# Substitutions in a minibinder against SlyA

The target is the transcriptional regulator SlyA from Methanosarcinaceae.

Target sequence: MIKKMDEKTLSKIILLSMERDALDNVIFEQTFQKKITGKFKELSKNQPMVIKIIGIEGEIMPSTLGKYTGMEKSSLTRMVDDLEKKGIVFRKTDPEDRRKVLVSLTEKGLDCYNRLSQITTDMAEEILQFVDDNDVENFMRSLETMVKIMRKIDARKSAGTR

Starting binder: SLIEELKSIDFKKDPNYIIKIKQIFSRILNPVYYEGVPIDEDFVKEYEELKEILKEKAESLKDDPEKREEAIEVLEKYDRKYEALKEQDKKKQ

Modelled complex:
Amino acid sequence: MIKKMDEKTLSKIILLSMERDALDNVIFEQTFQKKITGKFKELSKNQPMVIKIIGIEGEIMPSTLGKYTGMEKSSLTRMVDDLEKKGIVFRKTDPEDRRKVLVSLTEKGLDCYNRLSQITTDMAEEILQFVDDNDVENFMRSLETMVKIMRKIDARKSAGTR
Amino acid sequence: SLIEELKSIDFKKDPNYIIKIKQIFSRILNPVYYEGVPIDEDFVKEYEELKEILKEKAESLKDDPEKREEAIEVLEKYDRKYEALKEQDKKKQ
């Protein structure tokens, strides 16, 4: 049974989502890119994002990584090949299903992840340090709720499209 | 050591505890994948100790069943991979 959505609620979700994406890019993503400029000479433009996703997941199928990055399969394959040549990632066969390949970070890759994570933390502190404590708390709670709901949506879509 | 790393994580205060658990368990299993390290008595002892520590630390989250369940799900995922790797190792011997 398909639930009917109130059009006012749906429109609000769409508009707020678009504005959040724009603000997140300006406040966090652009600042992050400025902070890593010149610090990771061995990494190309999209590799920090890929390293962060693999590190968060622990191990990931290339198809799932493609979904999260929005990258085309051939571009992603070339990027993972390059990261593997750099000793940052490696491919392994899923022991539960030998048809599946997983990508994981090496020890060097974990070091890269940790350095990128520290830069993200330092940046977030710089941005948020002058924000009222109550607003920081509300921001955190809102993000927790949003991410929890989005994970449920993702799990439902993954089960339906497999 | 990976055991000391796992013990040092404050599951209640560290928002990255799930990521760190995943990294620890990937790191103990990774040498089996690409270095051909056998799953011998010493490996089993270290892995089982990590598993017990994770269970104990997850129990400390009883006031937050959602966080506790998330930690247990990660353990179960890696334990299935570990058991599959053990079966593959037996066939090589």
């Amino acid at each position: 049974m398909i639930k009917k959505m109130d059009e006012k609620t749906l429109s609000k979700i769409i508009l707020l989502s678009m504005e959040r994406d724009a603000l997140d890019n300006v406040i966090f993503e652009q600042t992050f890119q400025k902070k890593i400029t010149g610090k990771f000479k061995e990494l190309s433009k999209n590799q920090p994002m890929v390293i962060k996703i693999i590190g968060i997941e622990g191990e990931i199928m290339p198809s799932t990584l493609g979904k999260y990055t929005g990258m085309e399969k051939s571009s992603l394959t070339r990027m993972v090949d390059d990261l593997e040549k750099k000793g940052i990632v490696f491919r392994k066969t899923d022991p539960e299903d030998r048809r599946k390949v997983l990508v994981s970070l090496t020890e060097k890759g974990l070091d890269c992840y940790n350095r990128l994570s520290q830069i993200t933390t330092d940046m977030a502190e710089e941005i948020l340090q002058f924000v009222d404590d109550n607003d920081v708390e509300n921001f955190m709670r809102s993000l927790e709720t949003m991410v929890k709901i989005m994970r449920k949506i993702d799990a439902r879509k993954s089960a339906g499209t497999r | 050591s990976l055991i000391e790393e796992l013990k040092s994580i404050d599951f209640k205060k560290d928002p990255n505890y799930i990521i760190k658990i995943k990294q620890i368990f990937s790191r103990i299993l990774n040498p089996v994948y690409y270095e051909g390290v056998p799953i011998d008595e010493d490996f089993v002892k270290e892995y089982e100790e990590l598993k017990e520590i994770l269970k104990e630390k997850a129990e400390s989250l009883k006031d937050d069943p959602e966080k506790r369940e998330e930690a247990i799900e990660v353990l179960e995922k890696y334990d299935r991979k570990y058991e599959a790797l053990k079966e593959q190792d037996k066939k090589k011997q």

Every structure and outcome here is a computed view of the interface, and none comes from the lab.

## Binder helices 2 and 4

The first trial is R27E, and following it the binder is predicted to bind far more weakly. In the starting design, Arg27 on helix 2 forms a salt bridge with target Glu107 and lies against target Leu110. The variant has no reliable pose, so its contacts can't be read. The likely trouble is that glutamate replaces an attraction to Glu107 with a repulsion. The starting design stays as the parent sequence, meaning the best so far, on which the next trial is built.

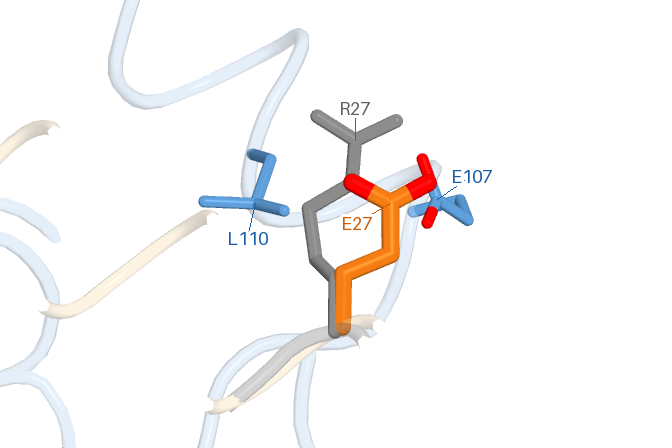
R27E laid onto the earlier design's pose near target Glu107 and Leu110, with the old side chain gray, the new one orange and target residues blue. The close-ups each come from a single predicted structure, whose polar contacts are dashed; a bond that most other predictions lack is treated as absent in the text.

Next comes Y82F on helix 4, and predicted binding improves. Neither Tyr82 nor Phe82 keeps a steady contact with the target. Nearby, however, binder Lys77 gains a salt bridge with target Glu59, and binder Tyr78 settles against that same residue. Removing the hydroxyl may subtly change how the helix sits. Y82F joins the parent sequence.

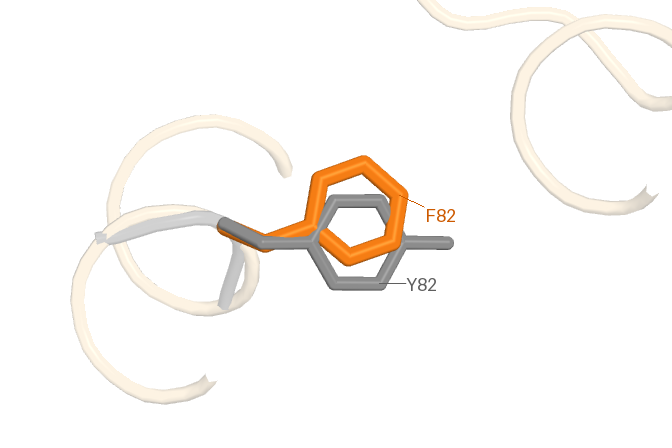
Y82F, with no target residue near enough to draw.

The model suggests that P31K on helix 2 leaves affinity higher than before. Again, neither side chain makes a lasting contact. Binder Ser26 and Asn30 gain hydrogen bonds to target Ser104, and binder Tyr33 meets target Phe90, while the bridge from Lys77 to Glu59 disappears. Proline lacks a backbone NH and constrains a helix, so replacing it plausibly lets its neighbors fit better. P31K is carried forward too.

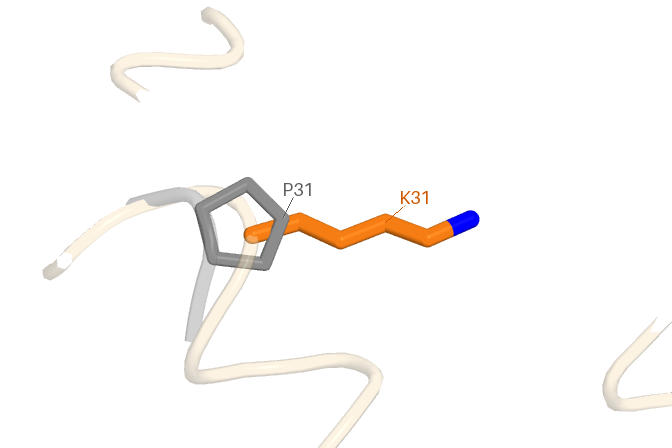
P31K, with no target residue close enough to appear.

## Around target Glu57 and the loop at Pro95

With K22Y, the prediction is a looser binder than the parent sequence. Lys22 on helix 2 only grazes target Ile56, Glu57 and Gly58, and tyrosine still grazes the first two. Such light contacts explain little, but the lost positive charge near Glu57 may matter. Lys22 stays.

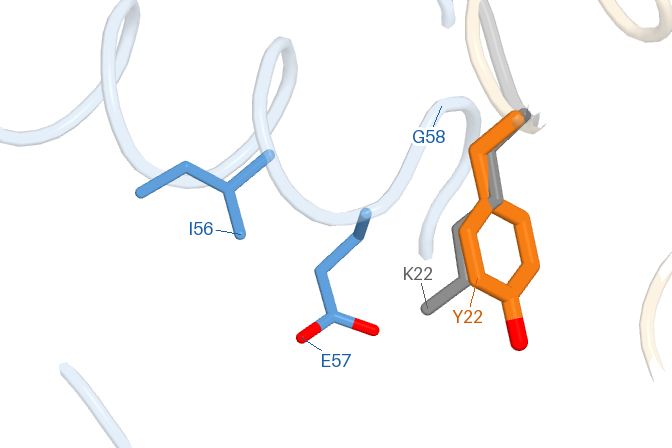
K22Y beside target Ile56, Glu57 and Gly58.

Were the binder to take on Q88E, the expected result would be essentially no change in binding. Glutamine and glutamate at this helix 4 position both just brush target Pro95 and Arg98. The new negative charge forms no salt bridge with Arg98, perhaps because it is too peripheral. The substitution is not kept.

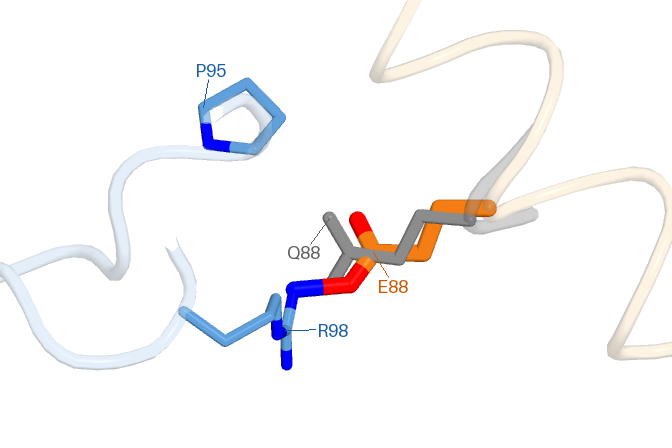
Q88E near target Pro95 and Arg98.

Adding K22W should, by the prediction, make binding much weaker. Of lysine's light contacts with target Ile56, Glu57 and Gly58, tryptophan retains only a touch on Glu57. The large ring apparently finds no surface to compensate for the missing charge, and the parent sequence is unchanged.

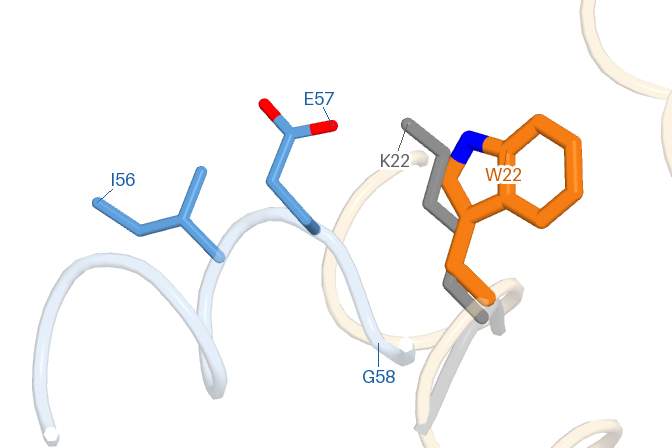
K22W beside target Ile56, Glu57 and Gly58.

Following Y78F, R80K and K81Q together, all on helix 4, the binder is predicted to bind more weakly. Phe78 rests on target Glu59 as tyrosine does. Lys80 still touches target Glu96 but lacks arginine's salt bridge to it. Gln81 hydrogen-bonds to Glu59 and contacts target Pro95, giving up lysine's bridges to target Glu59, Asp94 and Glu96. Binder Glu66 gains a bridge to target Lys148. Lost charge pairing on this acidic patch is the likeliest cause, although no single substitution can be blamed. None is retained.

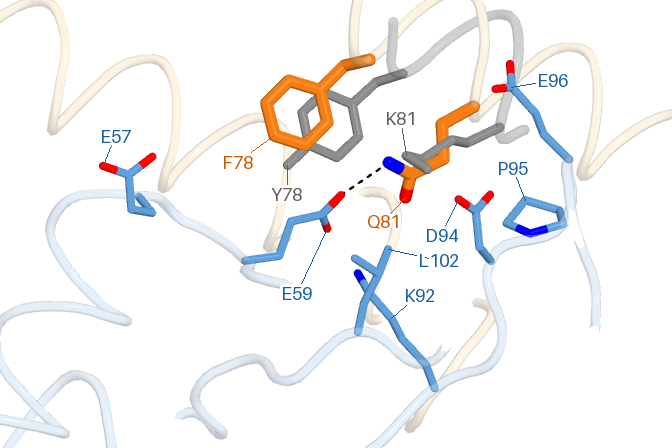
K81Q and Y78F, with target Glu59, Asp94, Pro95 and Glu96 among the residues drawn.

For K22L, modelled binding worsens sharply. Leucine skims target Ile56 and Glu57 and loses lysine's faint contact with Gly58. Binder Glu66 again pairs with target Lys148, which does not rescue the result. Since a smaller, nonaromatic side chain also fares poorly, charge looks a better explanation than ring bulk. The parent sequence keeps its lysine.

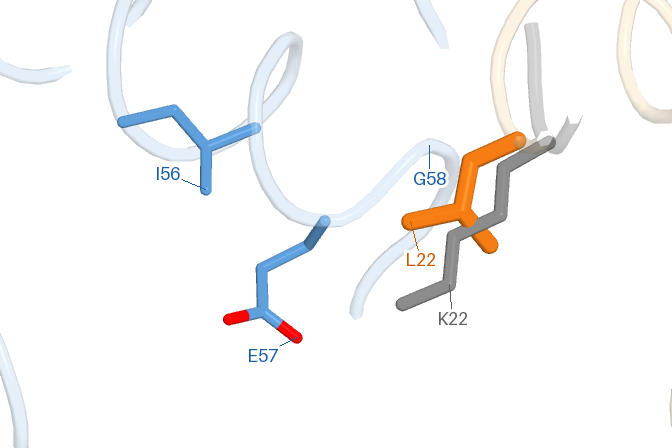
K22L next to target Ile56, Glu57 and Gly58.

## Helix 2 opposite target Ser104 and Glu107

The model suggests that R27Y leaves affinity far lower than before. Tyrosine loses arginine's salt bridge with target Glu107 and makes only glancing contact with target Leu110. Binder Ser26 also loses its hydrogen bond to target Ser104, though Lys22 gains a bridge to target Glu57. A neutral ring seems unable to replace either arginine's charge or its long, flexible stem, so Arg27 remains.

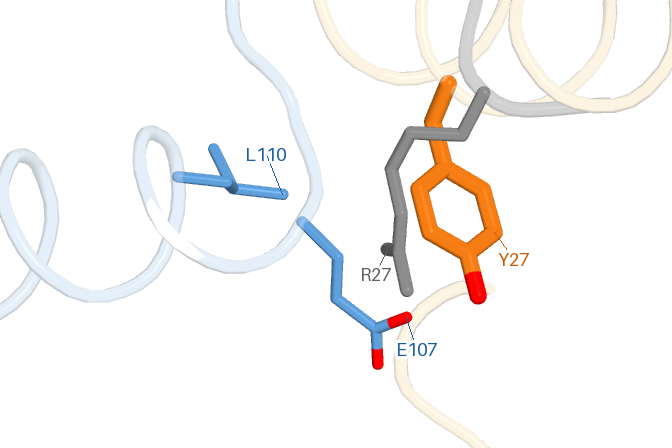
R27Y facing target Glu107 and Leu110.

The next trial combines S26Y, R27H and Y34V, and the predicted result is a much looser binder. In the parent sequence, Ser26 sits against target Gly58 and hydrogen-bonds to its backbone and to target Ser104. Arg27 pairs with target Glu107, and Tyr34 covers target Phe90 and Thr106. The variant cannot be placed with confidence. Crowding at position 26, a mostly neutral histidine at 27 and reduced reach at 34 could each contribute. The set is dropped.

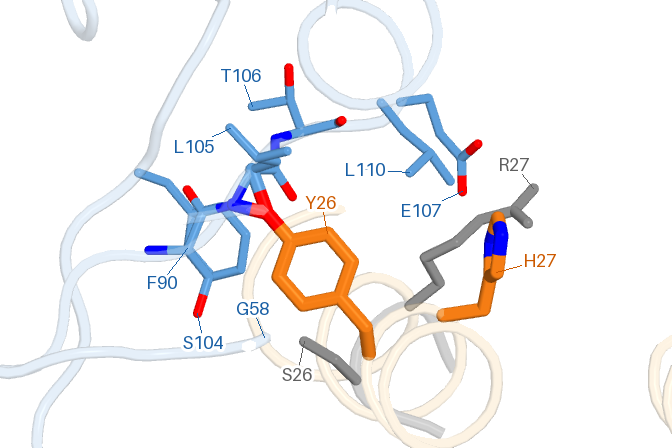
S26Y and R27H, with target Gly58, Ser104, Glu107 and Leu110 among the residues drawn.

## Around target Glu59 and Lys148

Were the binder to take on S26A, K77Y and A84I, the predicted result would be an improvement in binding. Ala26 stays against target Gly58 without serine's hydrogen bonds. Where Lys77 only brushes target Glu59 and Glu96, Tyr77 lies against Glu59 and hydrogen-bonds to it. Ile84 contacts target Pro95 and Glu96 as alanine does, but offers more nonpolar surface.

Elsewhere, binder Lys81 loses its packing and salt bridge with Glu59, and an unfavorable approach between binder Glu35 and target Glu107 disappears. Better packing and less repulsion may outweigh the lost polar bonds, but the credit belongs to the group. All three substitutions enter the parent sequence.

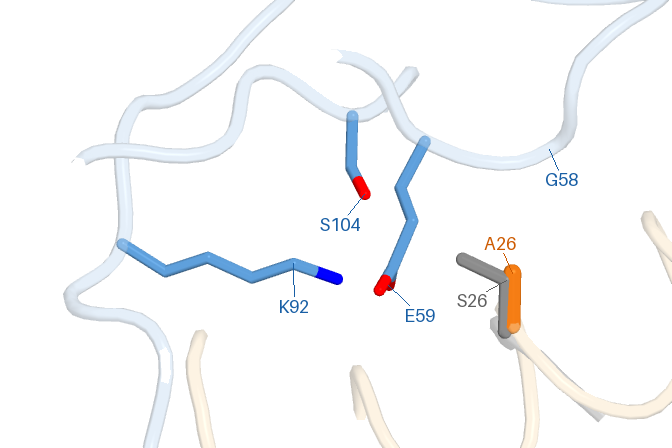
S26A near target Gly58, Glu59, Lys92 and Ser104.

Adding E66D is predicted to make binding little different. Glu66 on helix 4 hardly reaches target Lys148, and the shorter aspartate has no steady contact at all. Binder Arg80 gains some packing against target Glu96. The link to Lys148 appears dispensable, and the parent sequence stays as it is.

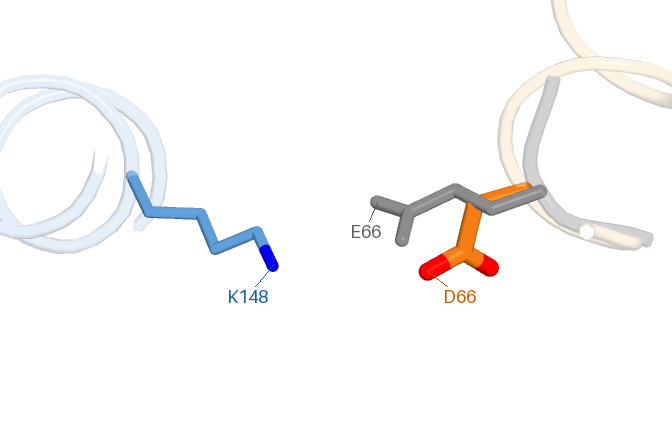
E66D and target Lys148.

Following K22T, Y34M and Y77R, the binder is expected to bind more weakly. In the current parent sequence, Lys22 both lies against target Glu57 and forms a salt bridge with it, whereas threonine makes only faint contacts there. Met34 keeps tyrosine's contacts with target Phe90 and Thr106. Arg77 trades tyrosine's packing on target Glu59 for a salt bridge, and hydrogen-bonds to the backbone of Glu57 and Glu59.

Binder Lys81 regains its bridge to Glu59 and Gln23 meets target Gly55, while binder Tyr33 leaves target Pro95 and bonds to the backbone of target Thr93. Losing Lys22 is a plausible cause given the earlier trials, but it isn't isolated here. None of these is kept.

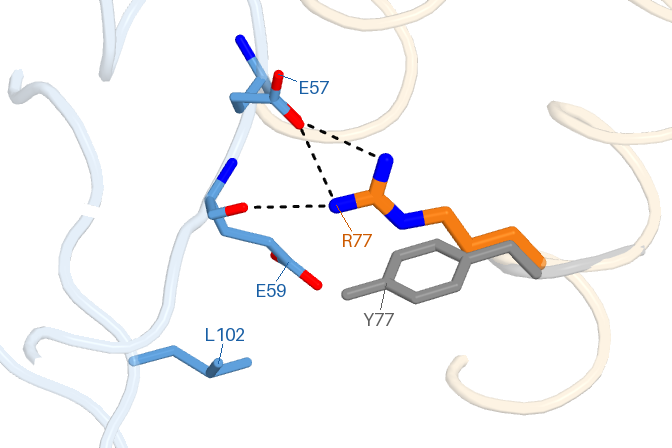
Y77R near target Glu57, Glu59 and Leu102.

## Back to target Glu107 and Glu57

For R27L, Y78F and Q88N together, predicted binding worsens. Leu27 preserves the packing on target Leu110 but cannot pair with target Glu107. Phe78 has a lighter hold on target Glu59 than tyrosine, and Asn88 loses glutamine's marginal contact with target Pro95. Binder Asn30 gains a hydrogen bond to the backbone of target Leu105, and Lys81 bridges to Glu59, but binder Glu35 again comes close to Glu107. The missing arginine charge probably contributes, though the other changes may too. The parent sequence stands.

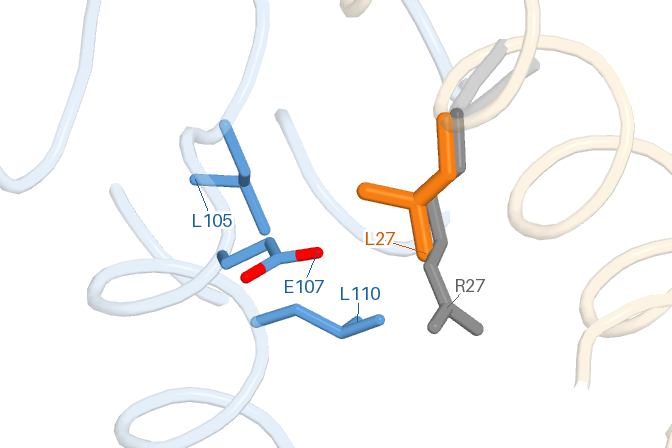
R27L beside target Leu105, Glu107 and Leu110.

The model suggests that K22Q leaves affinity much lower than before. Lysine's packing and salt bridge with target Glu57 give way to a complex with no dependable pose. Glutamine is long and polar but neutral, which again points to the positive charge as what this position needs. The substitution is not adopted.

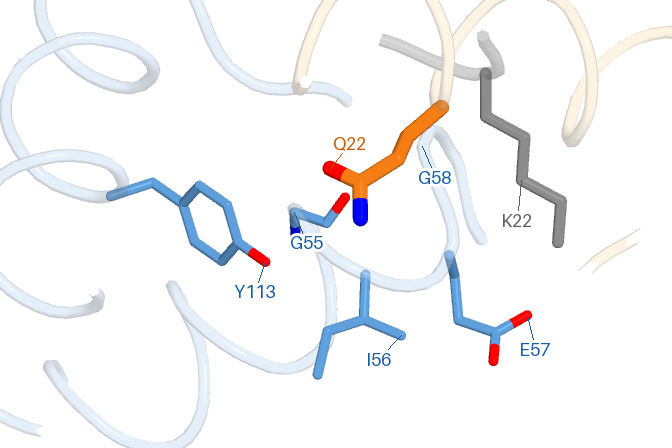
K22Q with target Gly55, Ile56, Glu57, Gly58 and Tyr113.

## What this target wants from a binder

The best design overall carries S26A, P31K, K77Y, Y82F and A84I. It is predicted to bind far better than the starting design, and its interface is modelled with confidence.

Final binder: SLIEELKSIDFKKDPNYIIKIKQIFARILNKVYYEGVPIDEDFVKEYEELKEILKEKAESLKDDPEKREEAIEVLEYYDRKFEILKEQDKKKQ

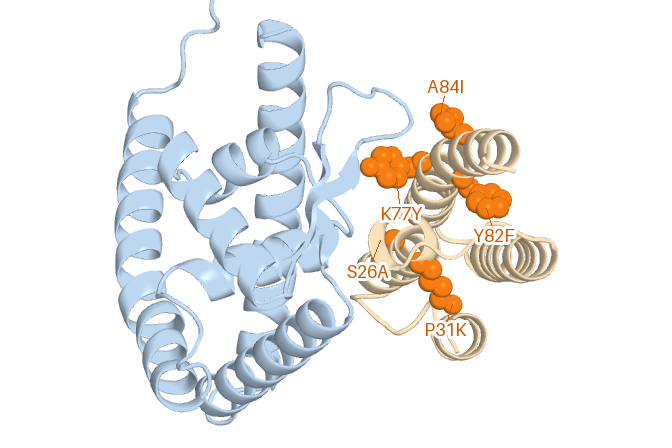
The final complex, with the target pale blue, the binder pale orange and side chains that differ from the start as orange spheres.

The predictions favor positive side chains opposite the target's acidic residues. The clearest cases are binder Lys22 at target Glu57 and binder Arg27 at target Glu107, where every variant with a replacement does worse. Binder Arg80 at target Glu96, and Lys81 at target Asp94 and Glu96, fit the same pattern, although they are only changed as part of a group.

Around these charges, the favored design has a small residue at 26 against target Gly58, tyrosines at 77 and 78 on target Glu59, and Ile84 and Leu85 on target Pro95. Binder Asn30, Tyr33 and Tyr34 cover target Phe90, with Asn30 also hydrogen-bonding to target Lys92. Support for these choices comes from combined trials or modelled contacts alone.

Away from direct contact, the predictions prefer lysine to proline at binder position 31 and phenylalanine to tyrosine at 82, and are indifferent to the conservative changes tried at 66 and 88. Above all, they argue against neutral side chains at 22 and neutral or acidic ones at 27, even when new contacts appear elsewhere.